Engineer: The target is a sterol-binding protein from Gammaproteobacteria: MTTQELIDALIPAVDKFGGFPSSVKFKIGDASVIHVHNKEVVAEDKDASCTITMSLDTMKEIMAGETDAMSAVMEGDVEVEGDTSVAVSVQGLF

The starting nanobody, numbered sequentially, is: QVQLQESGGGLVQAGGSLRLSCTTSGFTFSLYSGSWFRQAPGEEREFVGAIRAYGGNTYYADSVKGRFTISRDNAKNTFYLQMNSLKTEDTAVYYCAAIPLFARRLSNEDAALYWGQGTQVTVSS

A model of the two together, with the target as the first chain:
């Protein structure tokens, strides 16, 4: 799954949520870095208020409905860094 | 302009079969999960079943498990609901809904971004 495919999947979720006034960065696997601010979703490694890190396999399990994001955080499969109040709002994507 | 249009509803005898289609346009179909809901007169709308956009996992309400099958055809931008062994209690207006890829619970109506107009299914004894 490419970075652009992940961006394309995030756009409708971000739109439904209403966007992120504080920025969020997703680091997925070794190659995909996606920055979200307001409703802009881009493949840029710039500073963010909250950084969410996971493997590509973890992302695939979430997309397939085989696990959920909260369970993955509790098991250590998803790492959350930075402003945790922003991380709580990220749950609205899932 | 986004559209979801159900078709294939109608009158069928108990024990019969019917296939509903939900044809979509105006969004990237492969990025959406699909859910089917139904509403009988005087009742609240209830979850029937769903199919994930990624991985193809399916989910069904207990009342339809083993009788209904949900599928999708990405080439035709269409969700399907195959209904077998129909009962009079399956009589309802059936709705399809499109749900963004990352939604946690496909049975939650609030997760749906787009809805169809509904198609009537009537099962006679």
């Amino acid at each position: 799954m490419t970075t652009q495919e992940l961006i394309d999947a995030l756009i409708p979720a971000v739109d439904k949520f209403g966007g992120f006034p504080s920025s969020v960065k997703f680091k997925i696997g070794d190659a995909s870095v996606i920055h979200v601010h307001n409703k802009e979703v881009v493949a840029e490694d710039k500073d963010a208020s909250c950084t969410i890190t996971m493997s590509l396999d973890t992302m695939k399990e979430i997309m397939a409905g085989e696990t959920d994001a909260m369970s993955a955080v509790m098991e250590g499969d998803v790492e959350v860094e930075g402003d945790t109040s922003v991380a709580v709002s990220v749950q609205g994507l899932f | 302009q986004v559209q979801l249009q159900e078709s294939g509803g109608g009158l069928v005898q108990a024990g019969g079969s019917l296939r509903l289609s939900c044809t979509t346009s105006g969004f990237t179909f492969s990025l959406y999960s699909g859910s089917w809901f139904r509403q009988a007169p005087g009742e609240e709308r209830e979850f029937v079943g769903a199919i994930r956009a990624y991985g193809g996992n399916t989910y069904y309400a207990d009342s339809v498990k083993g009788r209904f099958t949900i599928s999708r055809d990405n080439a035709k931008n269409t969700f399907y609901l195959q209904m077998n062994s129909l009962k009079t209690e399956d009589t309802a207006v059936y709705y399809c809904a499109a749900i963004p890829l990352f939604a946690r619970r496909l049975s939650n109506e609030d997760a749906a971004l787009y809805w169809g107009q509904g198609t009537q299914v009537t099962v006679s004894s």

Analyst: All structures and binding effects here come from computation, not measurement.

Engineer: Sort the binder mutations L31I and Y54Q, made together, into one of three bins: stronger binder, weaker binder or no change.

Analyst: Weaker binder, by prediction. In the starting design, Leu31 in CDR1 rests against the target's Asp8 and Ala9, while Tyr54 in CDR2 covers target Met1, Lys60, Met63 and Ala64. The variant cannot be placed reliably, and either mutation could be responsible. The starting design remains the baseline.

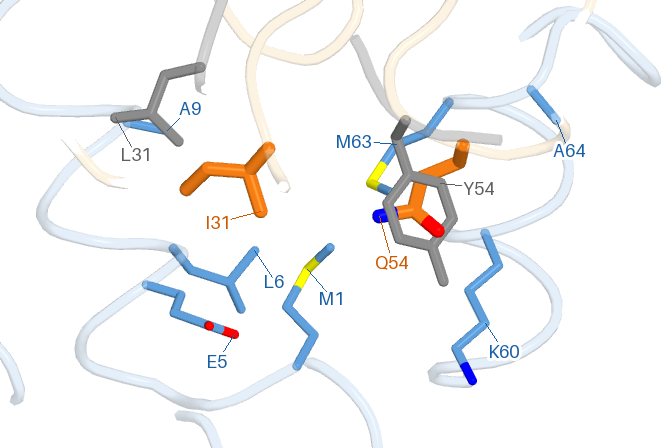
L31I and Y54Q, with old side chains gray and new ones orange, near target residues in blue, including Ala9, Lys60 and Met63. Each close-up shows one of several predicted models, with close polar atoms joined by dashes; the description keeps to bonds found in a majority of the models.

Engineer: How would binding shift if the binder took on Y54M and A111P?

Analyst: It is predicted to weaken, so both are dropped. Methionine removes the binder's aromatic ring beside target Met63, and proline constrains CDR3 where Ala111 grazes target Lys16. No dependable pose emerges, and the two effects cannot be separated.

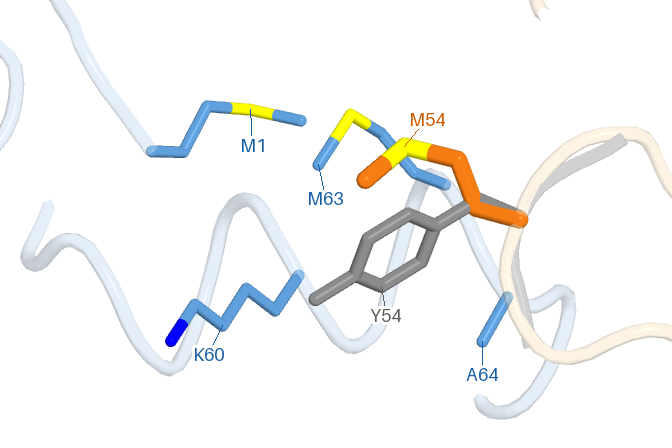
Y54M laid onto the earlier pose, with target Met1, Lys60, Met63 and Ala64.

Engineer: Is the R104S variant expected to keep, gain or lose binding?

Analyst: It is expected to gain a great deal. Arg104 in CDR3 lies against target Asp68, whereas serine only brushes Asp68 and Phe94. Binder Tyr54 also loses target Met1. These contacts don't explain the gain, though the long arginine may be awkward to accommodate here. R104S enters the baseline.

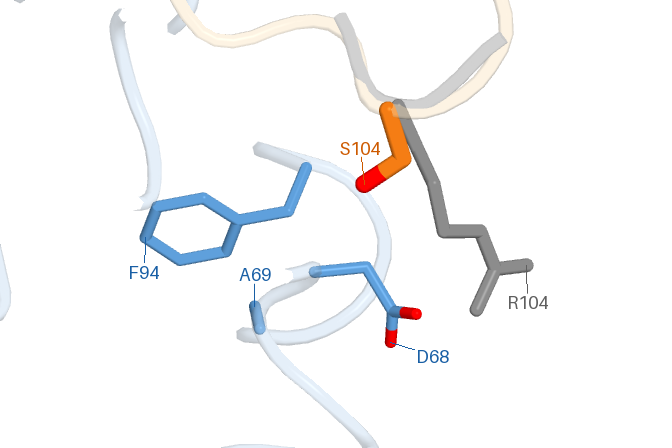
R104S with target Asp68, Ala69 and Phe94.

Engineer: Can I order L101I without worrying about losing binding?

Analyst: Yes, predicted binding improves greatly, and the mutation is carried forward. This CDR3 side chain keeps target Met63 and trades Ala9 for Met1. Binder Leu31, Phe102 and Leu113 pick up target Glu5, Leu93 and Pro12, respectively. Meanwhile, Leu31 leaves target Asp8, and binder Tyr32 and Pro100 leave target Pro12. Branching closer to the backbone may seat the hydrophobic loop better against the target's helices.

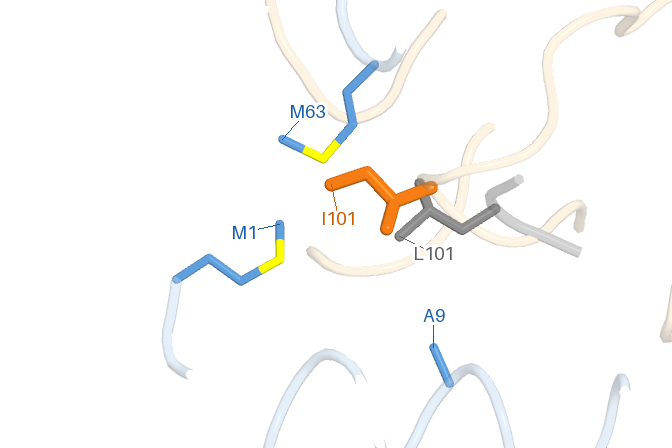
L101I with target Met1, Ala9 and Met63.

Engineer: Which bin does A53P fall into: stronger, weaker or unchanged?

Analyst: Much weaker in the prediction, so alanine stays. Ala53 in CDR2 has no steady contact with the target, yet the proline variant has no trustworthy pose. Proline may distort the backbone that positions its binder neighbours, Arg52 and Tyr54.

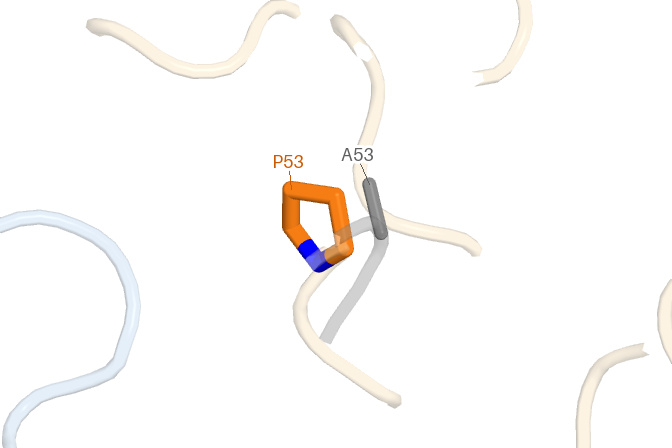
A53P, with no target residue close enough to be drawn.

Engineer: How would binding shift with N57R?

Analyst: It is predicted to stay about level. Asn57 in CDR2 hydrogen bonds to the backbone of target Ala64, and arginine bonds to that of Gly65 instead. That looks like an even trade, and the baseline keeps asparagine.

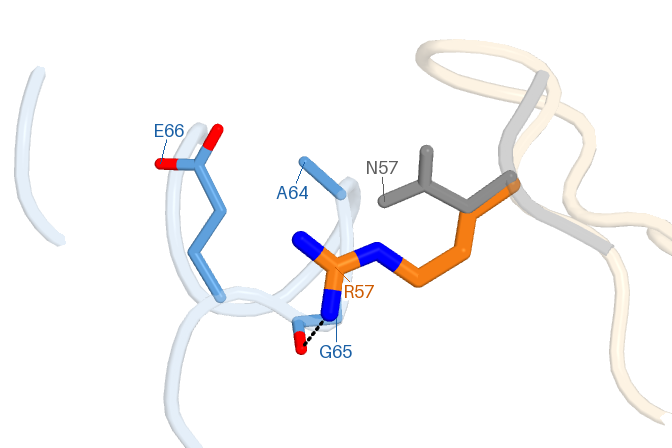
N57R with target Ala64, Gly65 and Glu66.

Engineer: Should I expect R52N to keep, gain or lose binding?

Analyst: Expect a large loss. Arg52 in CDR2 lies across target Ala64 and Gly65, where a helix gives way to a loop. With asparagine, the binder's placement becomes uncertain. A short polar amide may be a poor substitute for that packing, and arginine stays.

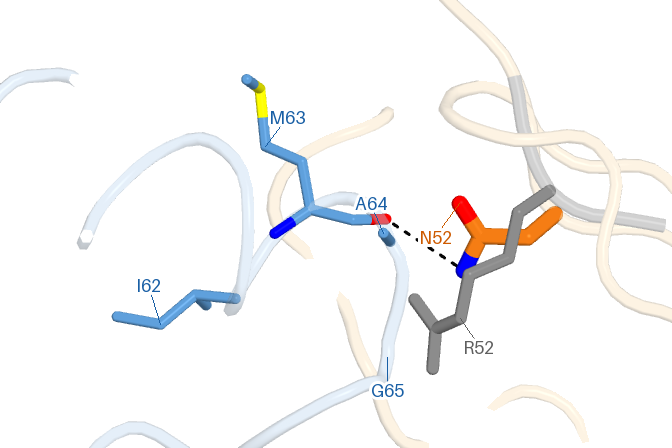
R52N with target Ile62, Met63, Ala64 and Gly65.

Engineer: Can I order R52T without losing binding?

Analyst: Yes, predicted binding holds roughly steady, though the baseline stays as it is. Threonine keeps target Ala64 but lets go of Gly65, which binder Tyr59 now touches and hydrogen bonds at the backbone. Binder Ala103 gains target Phe94, while binder Asp110 loses its backbone bond to target Lys16. The new contacts may compensate in a way that asparagine does not allow.

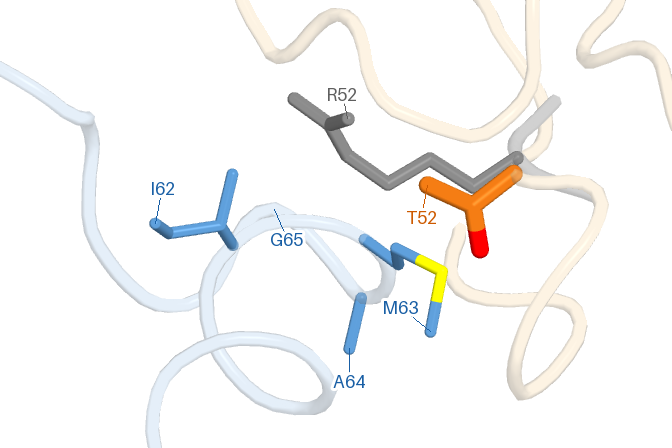
R52T with target Ile62, Met63, Ala64 and Gly65.

Engineer: Sort L31F: stronger binder, weaker binder or no change?

Analyst: Weaker binder, as modelled, so leucine stays. Binder Leu31 now sits against target Met1 and Glu5, whereas phenylalanine meets Asp8 and Ala9. Binder Tyr32 and Pro100 regain target Pro12, but binder Ile101 loses target Met1, and binder Phe102 loses target Ala13 and Leu93. The larger ring appears to undo part of the rearrangement that came with L101I.

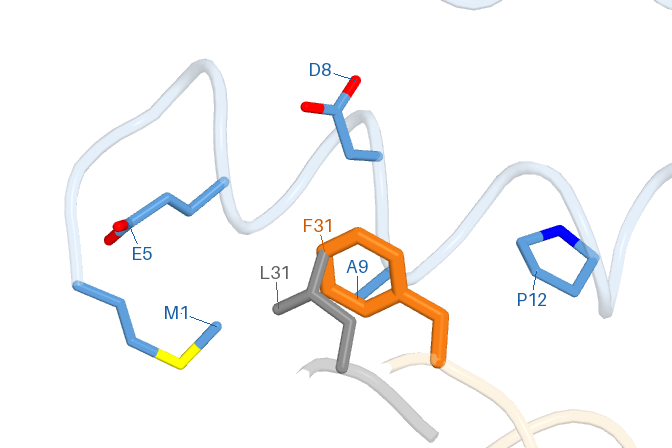
L31F with target Met1, Glu5, Asp8, Ala9 and Pro12.

Engineer: What happens to binding if the binder takes on A53P and N57R together?

Analyst: It is predicted to weaken sharply, and the pair is set aside. Without a reliable pose, it is unclear whether arginine replaces binder Asn57's bond to target Ala64. The single mutations point to proline as the likely cause, since it was very costly alone and N57R was neutral.

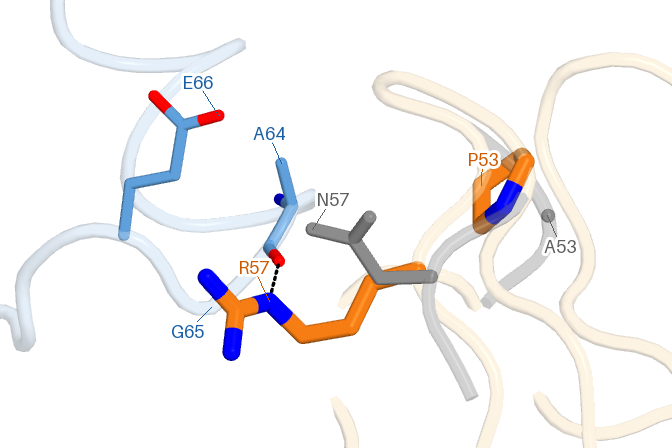
A53P and N57R with target Ala64, Gly65 and Glu66.

Engineer: Is L31K expected to keep, gain or lose binding?

Analyst: It is expected to lose a lot, so the baseline stands. Lysine might seem a natural partner for target Glu5, but no convincing pose results. Binder Leu31 also touches target Met1, and a modest nonpolar side chain may suit that spot better than a flexible, charged one.

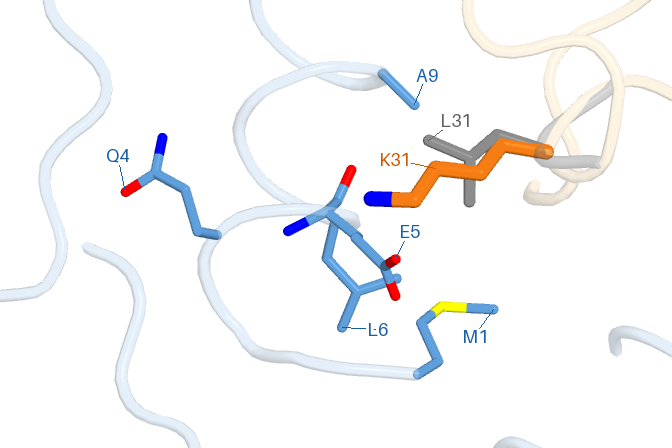
L31K laid onto the earlier pose, with target Met1, Gln4, Glu5, Leu6 and Ala9.

Engineer: Can I order N57R with L113V and not worry about binding?

Analyst: Yes, binding is predicted to improve, and both join the baseline. Binder Arg57 again moves the hydrogen bond from the backbone of target Ala64 to Gly65. In CDR3, Val113 keeps leucine's contacts with target Pro12 and Ala13 but releases Lys16, and binder Tyr114 gains target Pro12. The smaller valine may let that tyrosine settle in. Since N57R alone was neutral, the gain seems to need L113V, either by itself or in concert with arginine.

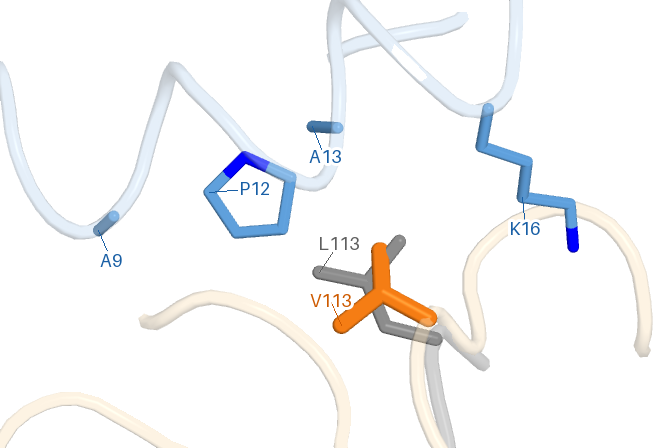
L113V with target Ala9, Pro12, Ala13 and Lys16.

Engineer: On this baseline, is R52T stronger, weaker or unchanged?

Analyst: Far weaker, by prediction, so arginine is retained. Binder Arg52 now hydrogen bonds to the backbone of target Met63 besides covering Ala64 and Gly65, and threonine gives no reliable pose. There may be more to lose than in the earlier round, or binder Arg57 may keep Tyr59 from compensating at target Gly65. A mutation tolerated in one design need not be tolerated in the next.

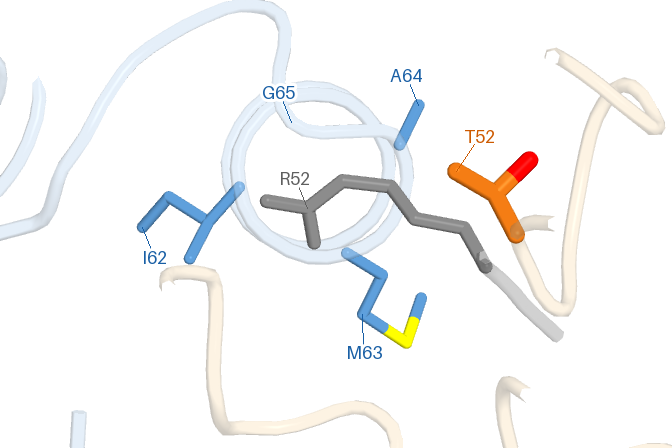
R52T with target Ile62, Met63, Ala64 and Gly65.

Engineer: How would binding shift with A53P now?

Analyst: It is again predicted to fall steeply, and the mutation is discarded. Binder Ala53 still has no lasting target contact, and the variant again cannot be placed with confidence. The repetition suggests that proline is incompatible with the shape CDR2 needs.

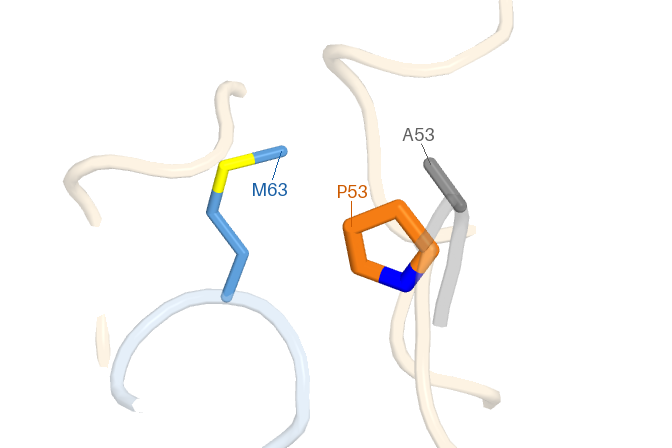
A53P with target Met63.

Engineer: Would A111G keep, gain or lose binding?

Analyst: It is expected to keep it. Alanine and glycine alike only skim target Lys16, so the lost methyl group probably contributes little. Binder Ser104 gains a hydrogen bond to the backbone of target Ala69, without a clear overall benefit. The baseline keeps alanine.

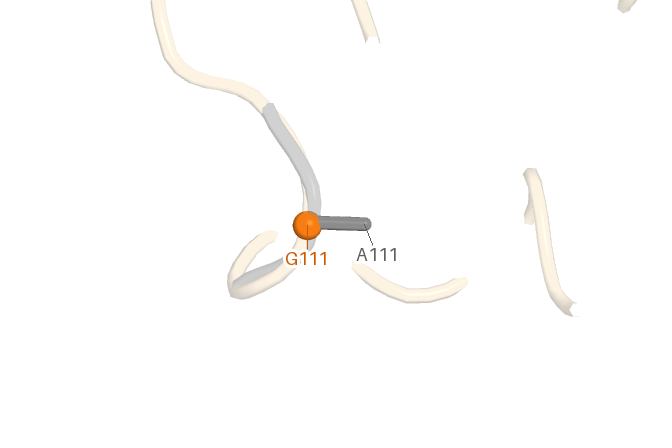
A111G, with no target residue near enough to be drawn.

Engineer: Can I order P100A without giving up binding?

Analyst: Yes, computed binding is about the same. Pro100 in CDR3 lightly touches target Ala9 and Ala13. Alanine grazes only Ala9, while binder Ala103 gains target Phe94. The proline ring seems dispensable, but with no clear gain the baseline is unchanged.

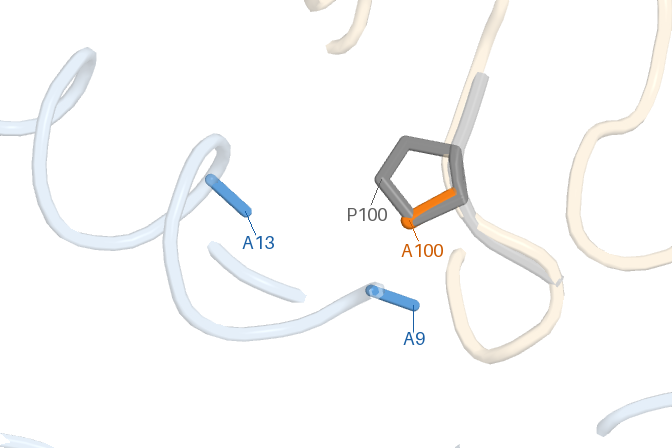
P100A with target Ala9 and Ala13.

Engineer: Where does Y54E belong: stronger, weaker or no change?

Analyst: Much weaker, as modelled, so tyrosine stays. Binder Tyr54 lies against target Lys60, Met63 and Ala64. Glutamate keeps the latter two but loses Lys60, despite their opposite charges. This patch probably prefers a broad ring to a carboxylate, which is costly to shield from water.

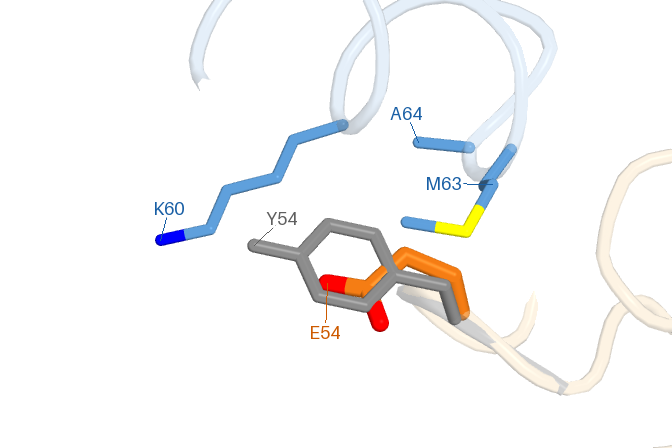
Y54E with target Lys60, Met63 and Ala64.

Engineer: How would binding respond to F102H?

Analyst: It is predicted to weaken greatly, so phenylalanine stays. Phe102 in CDR3 nestles among target Ala9, Leu10, Ala13, Leu93 and Phe94, all nonpolar. Histidine yields no dependable pose, plausibly because its smaller, polar ring fills that space less well and lacks hydrogen bond partners there.

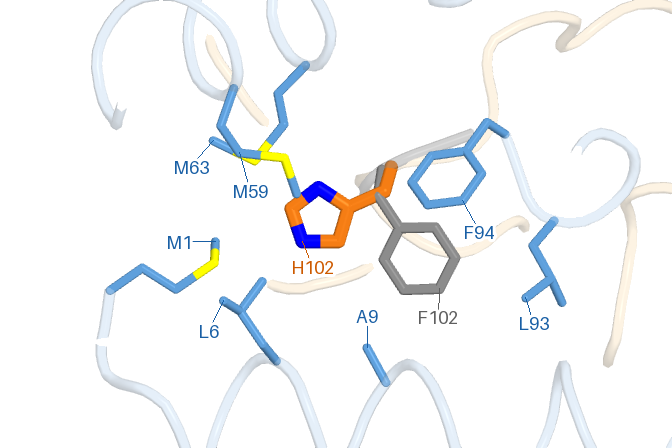
F102H laid onto the earlier pose, with target residues including Ala9, Met59, Met63, Leu93 and Phe94.

Engineer: Which design comes out best overall?

Analyst: The one carrying N57R, L101I, R104S and L113V. It is predicted to bind far better than the start, with a confidently modelled interface. Its sequence is: QVQLQESGGGLVQAGGSLRLSCTTSGFTFSLYSGSWFRQAPGEEREFVGAIRAYGGRTYYADSVKGRFTISRDNAKNTFYLQMNSLKTEDTAVYYCAAIPIFASRLSNEDAAVYWGQGTQVTVSS

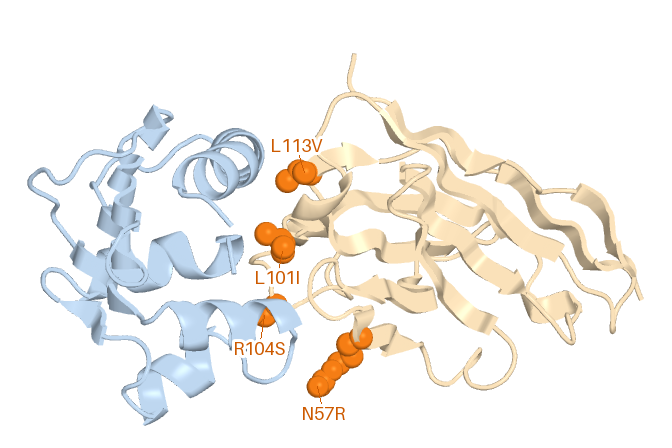
The final complex, with the target pale blue, the binder pale orange and side chains that differ from the start as orange spheres.

Engineer: What does this target want from a binder?

Analyst: The predictions favor a hydrophobic CDR3, with Phe102 in the nonpolar patch around target Leu10, Leu93 and Phe94, and Ile101 against target Met1 and Met63. Binder Val113 and Tyr114 cover target Pro12, while binder Asp110 and Ala112 make backbone hydrogen bonds to target Lys16. At binder position 104, a small serine is much preferred to arginine.

In CDR2, they favor an aromatic Tyr54 over target Lys60, Met63 and Ala64, with binder Arg52 and Arg57 bonding to the target backbone at Met63 and Gly65. In CDR1, leucine fares best among the residues tried at 31. Binder positions 100 and 111 each tolerate a smaller residue.

The predictions argue against proline at binder position 53, glutamate at 54, histidine at 102, and phenylalanine or lysine at 31. Shortening Arg52 is also risky, since its one tolerated replacement proves very costly once Arg57 and Val113 are in place.